Two arginines and an isoleucine share one stretch of β-strand surface on this target, a CopC domain-containing protein. An antibody that covers the site must therefore accommodate positive charge, hydrogen-bonding groups and exposed hydrocarbon side by side. All structures and binding outcomes described here are computed, not measured.

Target sequence: MVALVLALSLLSQTLWAHAHITDTHPPDGALLEQAPDTLVLQFDSPIRITQFDVSGPQGAVELSEDPTGPLAEEHTAMPAAALKAGDYQVVWRGIAEDGHTMSGDYRFTIQE

Starting antibody Fv: VH: QVQLQESGPGLVKPSQTLSLTCSFSGFSLSDSNLGIGWIRQPSGKGLEWLAYIYAGDVKFYNPSLKSRLTISKDTSKNQVSLKITSVTAADTAVYFCARTIDLYFDYWGQGTLVTVSS VL: DIQMTQSTSSLSASVGDRVTITCRASQRIDNVLAWYQQKPGKAVKLLIYYASRLQSGVPSRFSGSGSGTDYTLTISSLQQEDFATYFCQQEFNLPTTFGQGTKLEIK

Predicted starting complex, target first:
């Protein structure tokens, strides 16, 4: 019993790393018939998002809700205006709870 | 207007604890994506990052000094404190506090000199 | 840890000159780099963040460029107020680290 608990404790220490992104909304590469109301990043452990840039067919997208700041597993952004048809890219950066930095991007397309 | 001001003891004896305070105005840490970092510069040397504290009490420390550093905030007073235990002459430096959103520092205080001497 | 190297510790130039200051990272930092200006007795100023974005209120004669491991700060037409020490900072990983500085002296 004690040896198993110690082994599990050591495994958790050796397995710690960056927070991994587990999902996005819209899903990466999605072809959408309707503009999404929110943009979401989900992670398997808490992360502080420090950059969240959205670009689309008219350039940089203004956000009414800034997802940066909180240490959380889920981060939500809200566009200031309804997104128009076209190709979009979200570029993000964050700092995991253990101090490692991470970044990524995802893309989606809103059909006419 | 964003402003930051460091305050500290000026002179500290070896083995004592160095306590620094950053007082700031023009922004808040209570419900923002902002943070405060501490950086020091020994005479004639480069800048060394010490610690960050962000809203939500998220903290990061330089691993080379982590066992000696404690950062804390009092959001009602717009203050951040840094303590460095067991100081030696190597801790003699100008100490800066600065505002951050990411890891870069967009506004800095003027710095406060701390001398560790017998 | 990521080491930041500014190969030139000091340089001299005249008012009106174009000046380039370089910074090299010990590994790729994906443009996550800032430039600062430091003058004696004054608060340090952020000039450039994310390698090329100009901080609000910084004169347009300042610009940043580079990629991978090699980054530059350029002053297109040097002014008397620009004599200072300039530092780069990588914010790609913790511990965040600074270059040792380049002192710009005006002839």
């Amino acid at each position: 019993m004690v040896a198993l608990v110690l082994a599990l404790s050591l495994l958790s220490q050796t397995l710690w790393a960056h927070a991994h992104i587990t999902d996005t909304h819209p899903p990466d590469g999605a072809l959408l018939e309707q503009a999404p109301d929110t943009l979401v990043l989900q992670f398997d452990s808490p992360i502080r998002i420090t950059q969240f840039d959205v670009s689309g067919p008219q350039g940089a997208v203004e956000l009414s809700e800034d997802p940066t700041g909180p240490l959380a597993e889920e981060h939500t952004a809200m566009p200031a205006a309804a997104l128009k048809a076209g190709d979009y890219q979200v570029v993000w950066r964050g700092i995991a709870e253990d101090g490692h930095t991470m970044s990524g991007d995802y893309r989606f397309t809103i059909q006419e | 207007q964003v402003q930051l001001q460091e305050s500290g003891p000026g002179l500290v004896k070896p083995s004592q604890t160095l306590s620094l305070t950053c007082s700031f105005s023009g922004f808040s840490l209570s419900d923002s994506n902002l943070g405060i970092g501490w950086i020091r510069q020994p005479s004639g040397k480069g800048l060394e990052w010490l610690a960050y504290i962000y809203a939500g009490d998220v903290k990061f420390y330089n691993p080379s000094l982590k066992s000696r550093l404690t950062i804390s905030k009092d959001t009602s007073k717009n203050q951040v404190s840094l303590k460095i235990t067991s100081v030696t002459a190597a801790d003699t430096a100008v100490y800066f506090c600065a505002r951050t959103i990411d890891l870069y520092f967009d506004y800095w205080g003027q710095g406060t000199l701390v001398t560790v001497s017998s | 840890d990521i080491q930041m190297t500014q190969s030139t510790s000091s340089l001299s130039a005249s008012v009106g000159d174009r000046v380039t200051i370089t910074c090299r990272a010990s590994q790729r930092i994906d443009n996550v780099l800032a430039w600062y200006q430091q003058k004696p007795g004054k608060a340090v100023k952020l000039l450039i963040y994310y390698a090329s974005r100009l901080q609000s209120g910084v004169p347009s004669r300042f610009s940043g460029s580079g990629s991978g491991t090699d980054y530059t700060l350029t002053i297109s037409s040097l002014q008397q107020e620009d004599f200072a020490t300039y530092f780069c900072q990588q914010e790609f990983n913790l511990p965040t680290t600074f270059g040792q500085g380049t002192k710009l002296e005006i002839k």

Numbering runs sequentially along each chain and follows no antibody scheme. Antibody residues are marked heavy or light, and residues without a chain name belong to the target.

In the starting model, heavy Tyr54 lies against Arg48, heavy Asp102 forms a salt bridge with Arg93, and heavy Phe60 and heavy Leu103 rest on Ile95. Each variant is made from and compared with the current lead, which at first is this starting design.

## Variant 1: heavy 34 and 56

With heavy Leu34 to Tyr and heavy Gly56 to Asp, the predicted affinity improves, and this variant becomes the current lead.

The glycine has no stable contact, whereas heavy Asp56 forms a salt bridge with Arg48, rests against Pro70 and hydrogen-bonds to the Leu71 backbone. Heavy position 34 gives up a glancing contact with Arg48, and heavy Ile101 loses its backbone hydrogen bond to that arginine. The new charge pair is a plausible explanation, although the two substitutions arrive together.

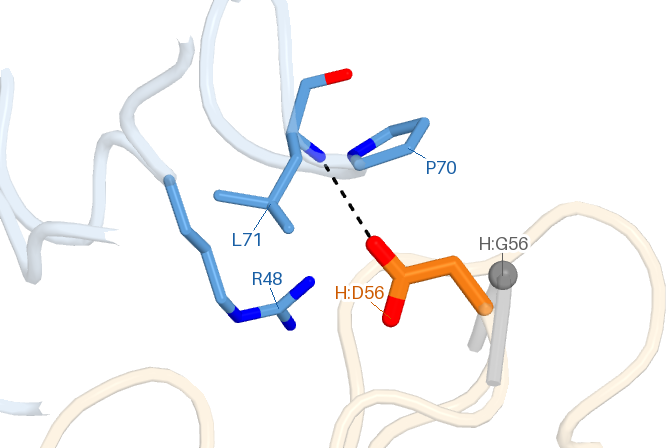
Heavy Gly56 to Asp near Arg48, Pro70 and Leu71, with the old residue gray, the new one orange and target residues blue. These views use one predicted model apiece and draw its polar contacts as dashes; only those that persist from model to model count as bonds in the text.

## Variant 2: heavy 103 and light 32

With heavy Leu103 to Trp and light Val32 to Gln, binding is expected to deteriorate sharply.

In the current lead, heavy Leu103 touches Ile95 and light Val32 lies against Arg93. Both replacements are larger and may crowd the interface, but the variant has no reliable pose in which to check this.

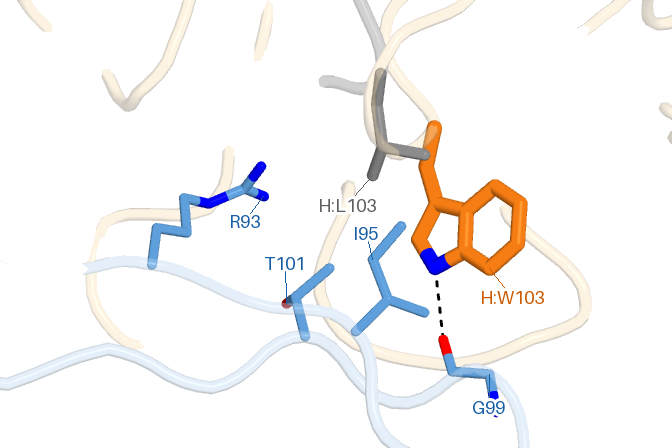
Heavy Leu103 to Trp, with Arg93, Ile95, Gly99 and Thr101.

## Variant 3: heavy 54

In the heavy Tyr54 to Phe variant, predicted recognition of the target is far poorer than in the current lead.

The tyrosine packs against Arg48, and the phenylalanine cannot be placed with confidence. Only a hydroxyl is removed, so that group appears to matter, though the contacts do not show why.

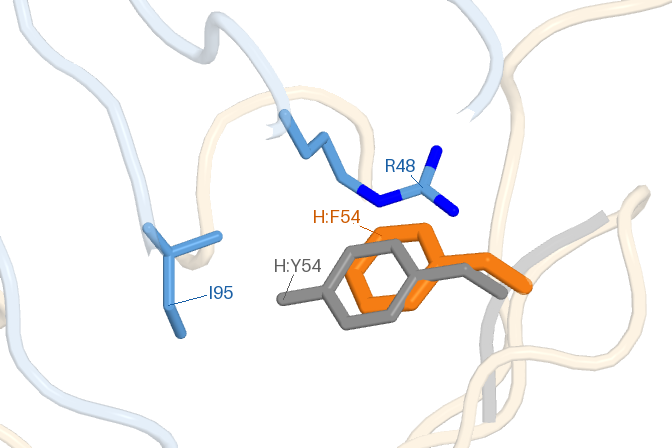
Heavy Tyr54 to Phe beside Arg48 and Ile95.

## Variant 4: heavy 54 and 102

With heavy Tyr54 to Leu and heavy Asp102 to Gly, modelled recognition is much poorer.

These substitutions remove both the ring against Arg48 and a carboxylate that hydrogen-bonds to Thr50 and pairs with Arg93. The resulting pose is uncertain, and either loss could account for the decline.

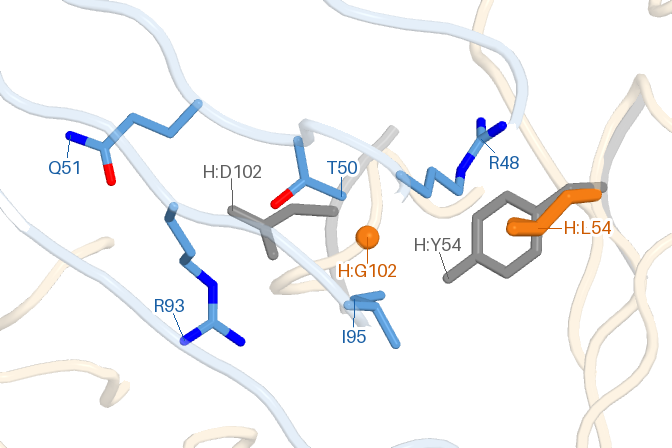
Heavy Asp102 to Gly and heavy Tyr54 to Leu, overlaid on the earlier design's pose near Arg48, Thr50 and Arg93.

## Variant 5: light 93

For light Asn93 to Thr, the computed verdict is detrimental.

The asparagine hydrogen-bonds to Thr101 in the starting design, but only grazes His100 and Thr101 in the current lead. With no dependable placement for the threonine, such faint contacts leave the result unexplained.

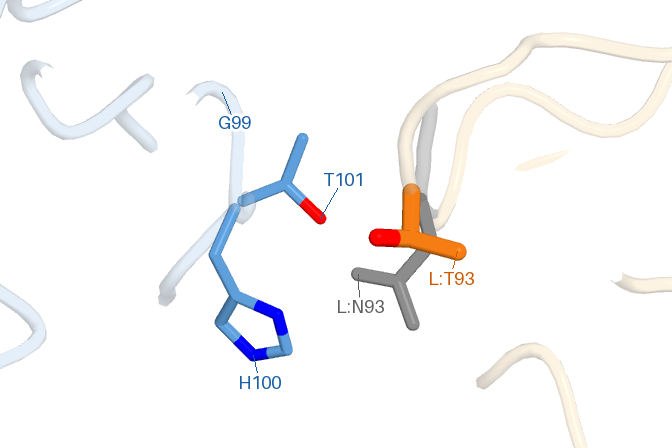
Light Asn93 to Thr beside Gly99, His100 and Thr101.

## Variant 6: heavy 56

For heavy Asp56 to Phe, the predicted affinity declines.

No trustworthy pose emerges, but a phenyl ring can reproduce neither the aspartate's salt bridge with Arg48 nor its hydrogen bond to the Leu71 backbone. Extra hydrocarbon near Pro70 seems a poor exchange for those polar interactions.

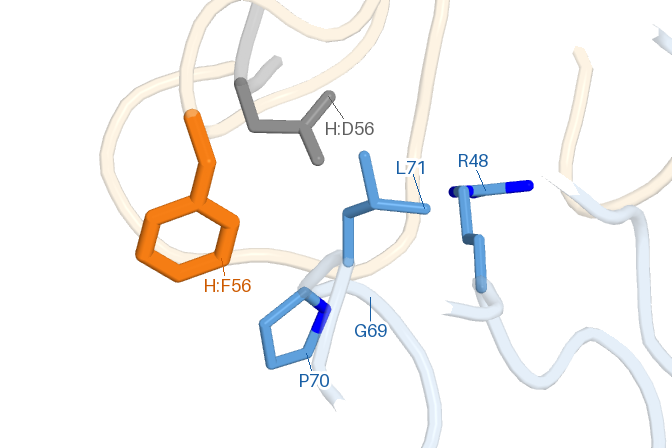
Heavy Asp56 to Phe, with Arg48, Gly69, Pro70 and Leu71.

## Variant 7: heavy 33 and light 50

With heavy Asn33 to Gln and light Tyr50 to Asn, binding is predicted to deteriorate greatly.

In the current lead, heavy Asn33 hydrogen-bonds to Thr68, while light Tyr50 hydrogen-bonds to Gln51 and packs against both Gln51 and Arg93. Lengthening one side chain and shortening the other may misplace their polar groups, although the variant's geometry is unresolved.

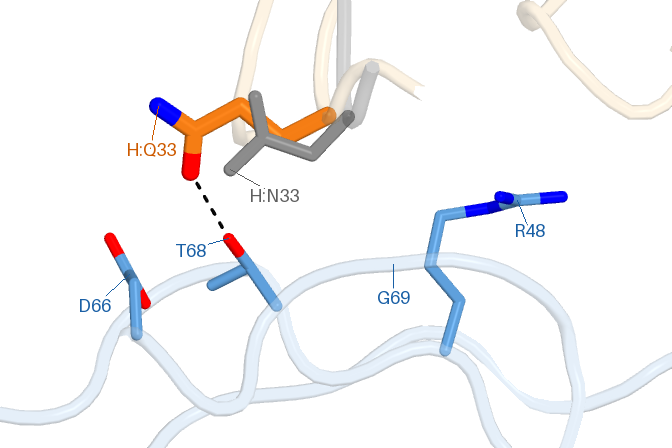
Heavy Asn33 to Gln near Arg48, Asp66, Thr68 and Gly69.

## Variant 8: heavy 60

In the heavy Phe60 to Met variant, computed recognition is poorer than in the current lead.

The phenylalanine covers Ile95 and Gly99, and the methionine's position is uncertain. Both side chains are hydrophobic, so the difference may be one of shape: a rigid, flat ring can lie over the backbone that a glycine leaves exposed.

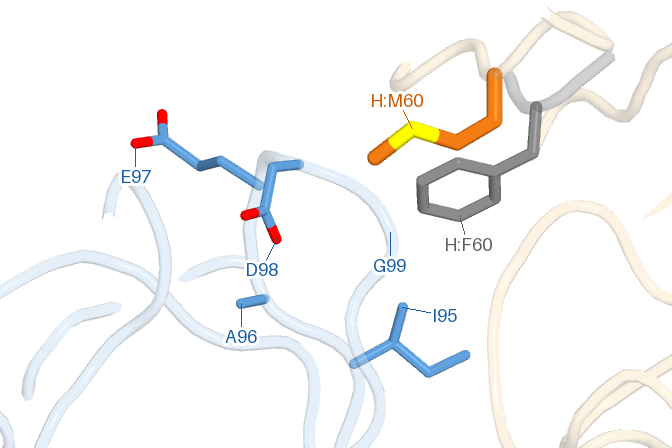
Heavy Phe60 to Met beside the target segment from Ile95 through Gly99.

## Variant 9: light 91

With light Glu91 to Tyr, predicted recognition is better, and this variant becomes the current lead.

Both residues hydrogen-bond to Arg93 through their backbone, so the contacts do not explain the gain. Notice that the glutamate makes no salt bridge despite the nearby arginine. Removing a charge that has no target partner might lower the cost of shedding water on binding.

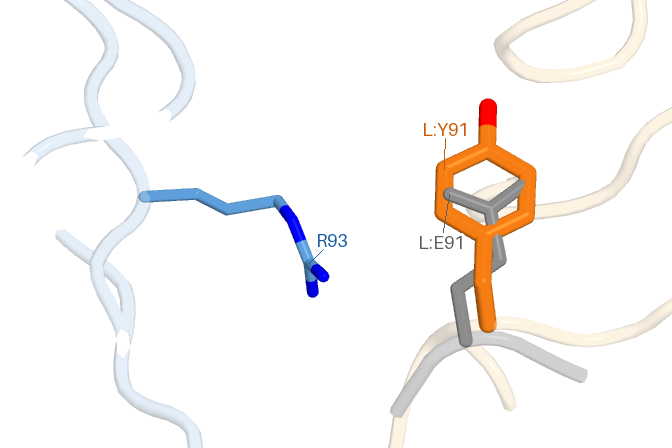
Light Glu91 to Tyr beside Arg93.

## Variant 10: heavy 54 and light 32

For heavy Tyr54 to Phe with light Val32 to Asn, the computed verdict is strongly detrimental.

Heavy Phe54 still lies against Arg48, and light Asn32 replaces packing against Arg93 with a hydrogen bond. Light Tyr50 also loses its packing against Gln51. Because the heavy substitution is very costly alone in variant 3, this result says little about the asparagine.

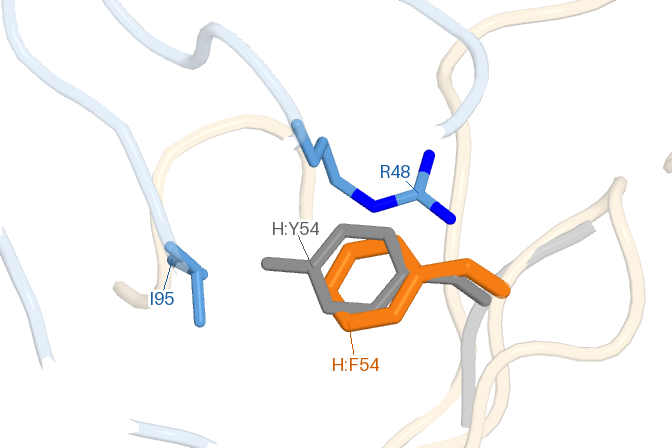
Heavy Tyr54 to Phe, shown with Arg48 and Ile95.

## Variant 11: heavy 33 and 58

With heavy Asn33 to Lys and heavy Val58 to Gln, the modelled affinity improves, and both substitutions enter the current lead.

Heavy Lys33 keeps the packing against Thr68 but loses the hydrogen bond. Heavy Gln58 preserves the valine's contact with Leu71 and adds a hydrogen bond to Arg48. Nearby, heavy Ser32 gains a backbone hydrogen bond to Arg48 and settles against Gly69 and Pro70. Fuller engagement of Arg48 may explain the gain, but neither substitution can be credited alone.

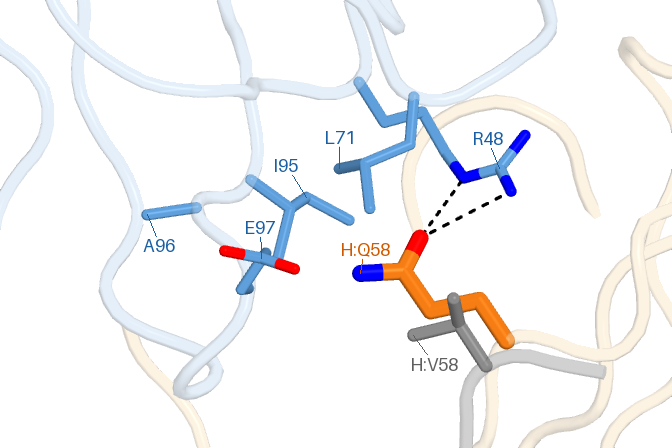
Heavy Val58 to Gln among Arg48, Leu71, Ile95, Ala96 and Glu97.

## Variant 12: heavy 60 and light 94

With heavy Phe60 to Tyr and light Leu94 to His, binding is expected to deteriorate severely.

Heavy Tyr60 still covers Ile95 and Gly99, and adds contact with Asp98 and a hydrogen bond to the Ala96 backbone. Light His94 touches Gly99 as the leucine does. However, heavy Gln58 switches its hydrogen bond from Arg48 to the Glu97 backbone, heavy Asp56 loses its bond to Leu71, and heavy Lys33 no longer packs against Thr68. The local gains seem to come at the expense of the surrounding network.

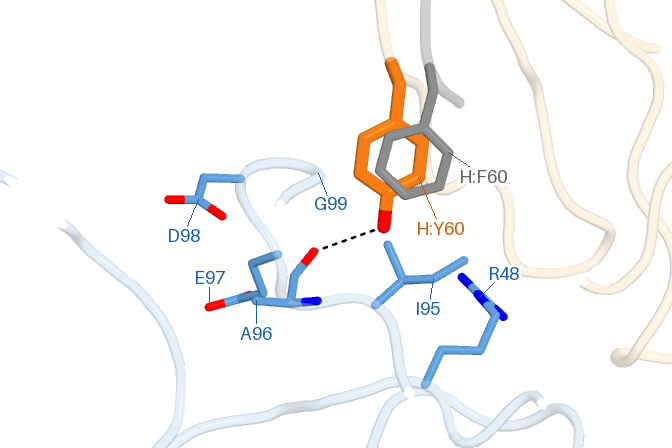
Heavy Phe60 to Tyr, with Arg48 and Ile95 through Gly99.

## Variant 13: heavy 33 and 54

With heavy Lys33 to Thr and heavy Tyr54 to Val, predicted recognition falls far below that of the current lead.

The threonine merely brushes Gly69, where the lysine rests on Thr68. The valine reaches Arg48 but misses Ile95, while the tyrosine now spans both. Light Phe92 gains a backbone hydrogen bond to Arg93, which apparently cannot offset the lost packing.

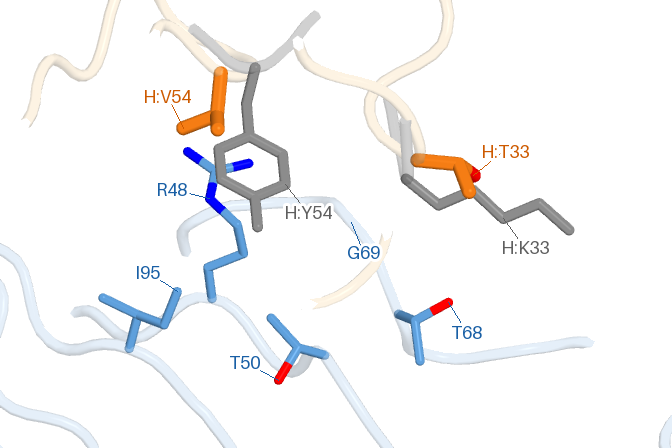
Heavy Tyr54 to Val and heavy Lys33 to Thr near Arg48, Thr68, Gly69 and Ile95.

## Variant 14: heavy 60 and light 91

With heavy Phe60 to Val and light Tyr91 to Arg, modelled recognition is much weaker.

The valine retains Gly99 but loses Ile95. Light Arg91 drops the backbone hydrogen bond to Arg93 and only skims Ile95 and Thr101. Elsewhere, some packing by heavy Ser32, heavy Lys33 and heavy Asp102 disappears, while heavy Gln58 and light Tyr50 gain contacts. Poorer coverage of Ile95 and a positive charge near Arg93 could both contribute.

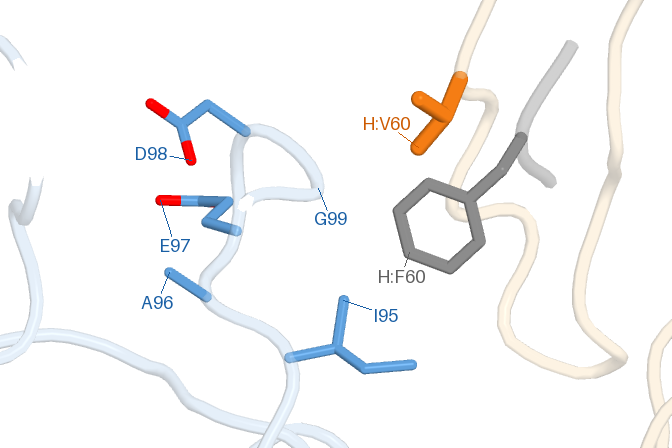
Heavy Phe60 to Val alongside Ile95 through Gly99.

## Variant 15: heavy 56

For heavy Asp56 to Ser, the predicted effect is detrimental.

The serine is only marginally in contact with Arg48 and Leu71, without the aspartate's salt bridge or hydrogen bond. Its neighbours rearrange: heavy Lys33 pairs with Asp66 and hydrogen-bonds to Thr68, heavy Ile101 replaces heavy Ser32 as a backbone partner of Arg48, and heavy Tyr54 leaves Ile95. Since both a small polar residue and a large nonpolar one fall short here, the carboxylate itself probably matters.

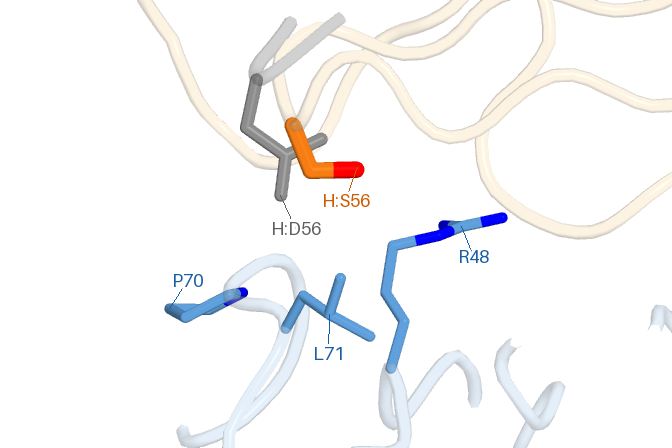
Heavy Asp56 to Ser beside Arg48, Pro70 and Leu71.

## Variant 16: heavy 58 and 102

With heavy Gln58 to Asp and heavy Asp102 to Asn, the computed affinity declines steeply.

Heavy Asp58 forms a salt bridge with Arg48 but gives up Leu71. Heavy Asn102 stays against Thr50 and bonds to its backbone, but loses Arg93. The pose shifts, and packing against Thr68, Gly69 and Pro70 is lost. A new charge pair at one arginine does not appear to compensate for these losses.

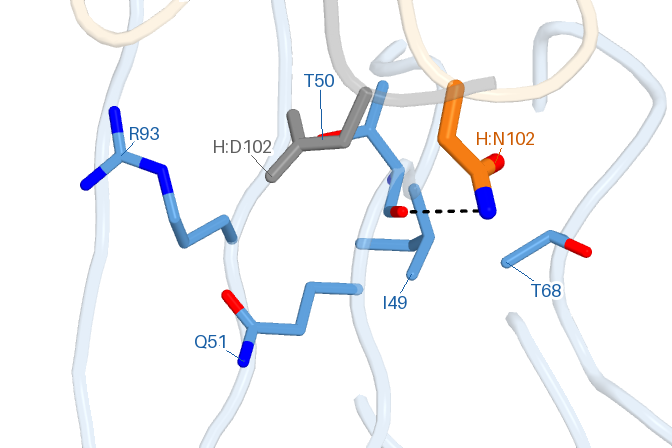
Heavy Asp102 to Asn near Thr50, Gln51 and Arg93.

## Variant 17: heavy 32

For heavy Ser32 to Asp, binding is predicted to persist about unchanged, and the current lead keeps its serine.

Both residues pack against Gly69 and Pro70 and hydrogen-bond to Arg48 through their backbone. The added carboxylate forms no salt bridge, which may be why it makes so little difference.

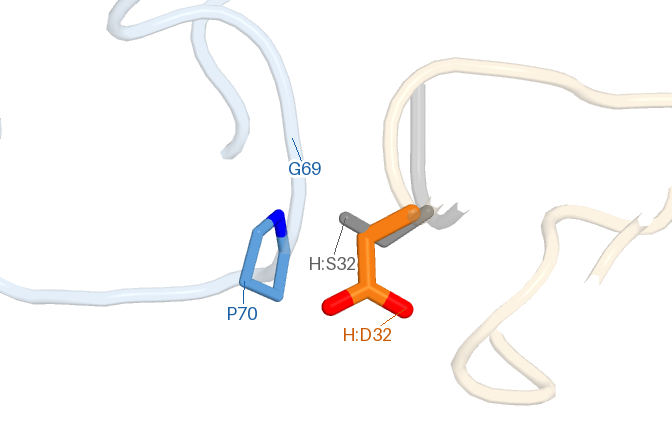
Heavy Ser32 to Asp beside Gly69 and Pro70.

## The best design

Variant 11 ranks highest, with predicted binding far better than that of the starting design. It carries heavy Asn33 to Lys, heavy Leu34 to Tyr, heavy Gly56 to Asp, heavy Val58 to Gln and light Glu91 to Tyr, and its interface is modelled with confidence.

Final sequence: VH: QVQLQESGPGLVKPSQTLSLTCSFSGFSLSDSKYGIGWIRQPSGKGLEWLAYIYADDQKFYNPSLKSRLTISKDTSKNQVSLKITSVTAADTAVYFCARTIDLYFDYWGQGTLVTVSS VL: DIQMTQSTSSLSASVGDRVTITCRASQRIDNVLAWYQQKPGKAVKLLIYYASRLQSGVPSRFSGSGSGTDYTLTISSLQQEDFATYFCQQYFNLPTTFGQGTKLEIK

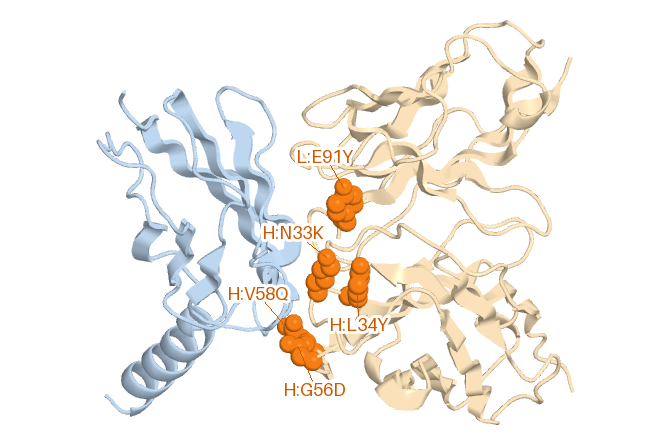
The whole final complex, with the target pale blue, the antibody pale orange and side chains that differ from the start as orange spheres.

## What this target wants from a binder

The predictions favor a carboxylate for each arginine, supported by packing. At Arg48, that means Asp at heavy 56 and Tyr at heavy 54, with Gln at heavy 58 adding a hydrogen bond while touching Leu71. At Arg93, it means Asp at heavy 102 and a compact Val at light 32, although both are changed only in paired substitutions. Light 91 binds Arg93 through its backbone and does better as Tyr than as Glu.

Over Ile95 and Gly99, the predictions favor well-fitted nonpolar side chains: Phe at heavy 60, with Leu at heavy 103 and light 94. Around the rim, heavy Ser32 and heavy Lys33 meet the loop from Thr68 through Pro70, light Tyr50 covers Gln51, light Arg53 pairs with Asp53, and light Phe92 and light Asn93 hydrogen-bond to Thr101. Heavy 32 also tolerates Asp.

The changes to avoid, on these predictions, are removing either arginine's acidic partner and making even conservative replacements at heavy Tyr54, heavy Phe60 or light Asn93. Several much poorer variants gain a hydrogen bond or salt bridge, so weigh any new contact against what the rest of the interface loses.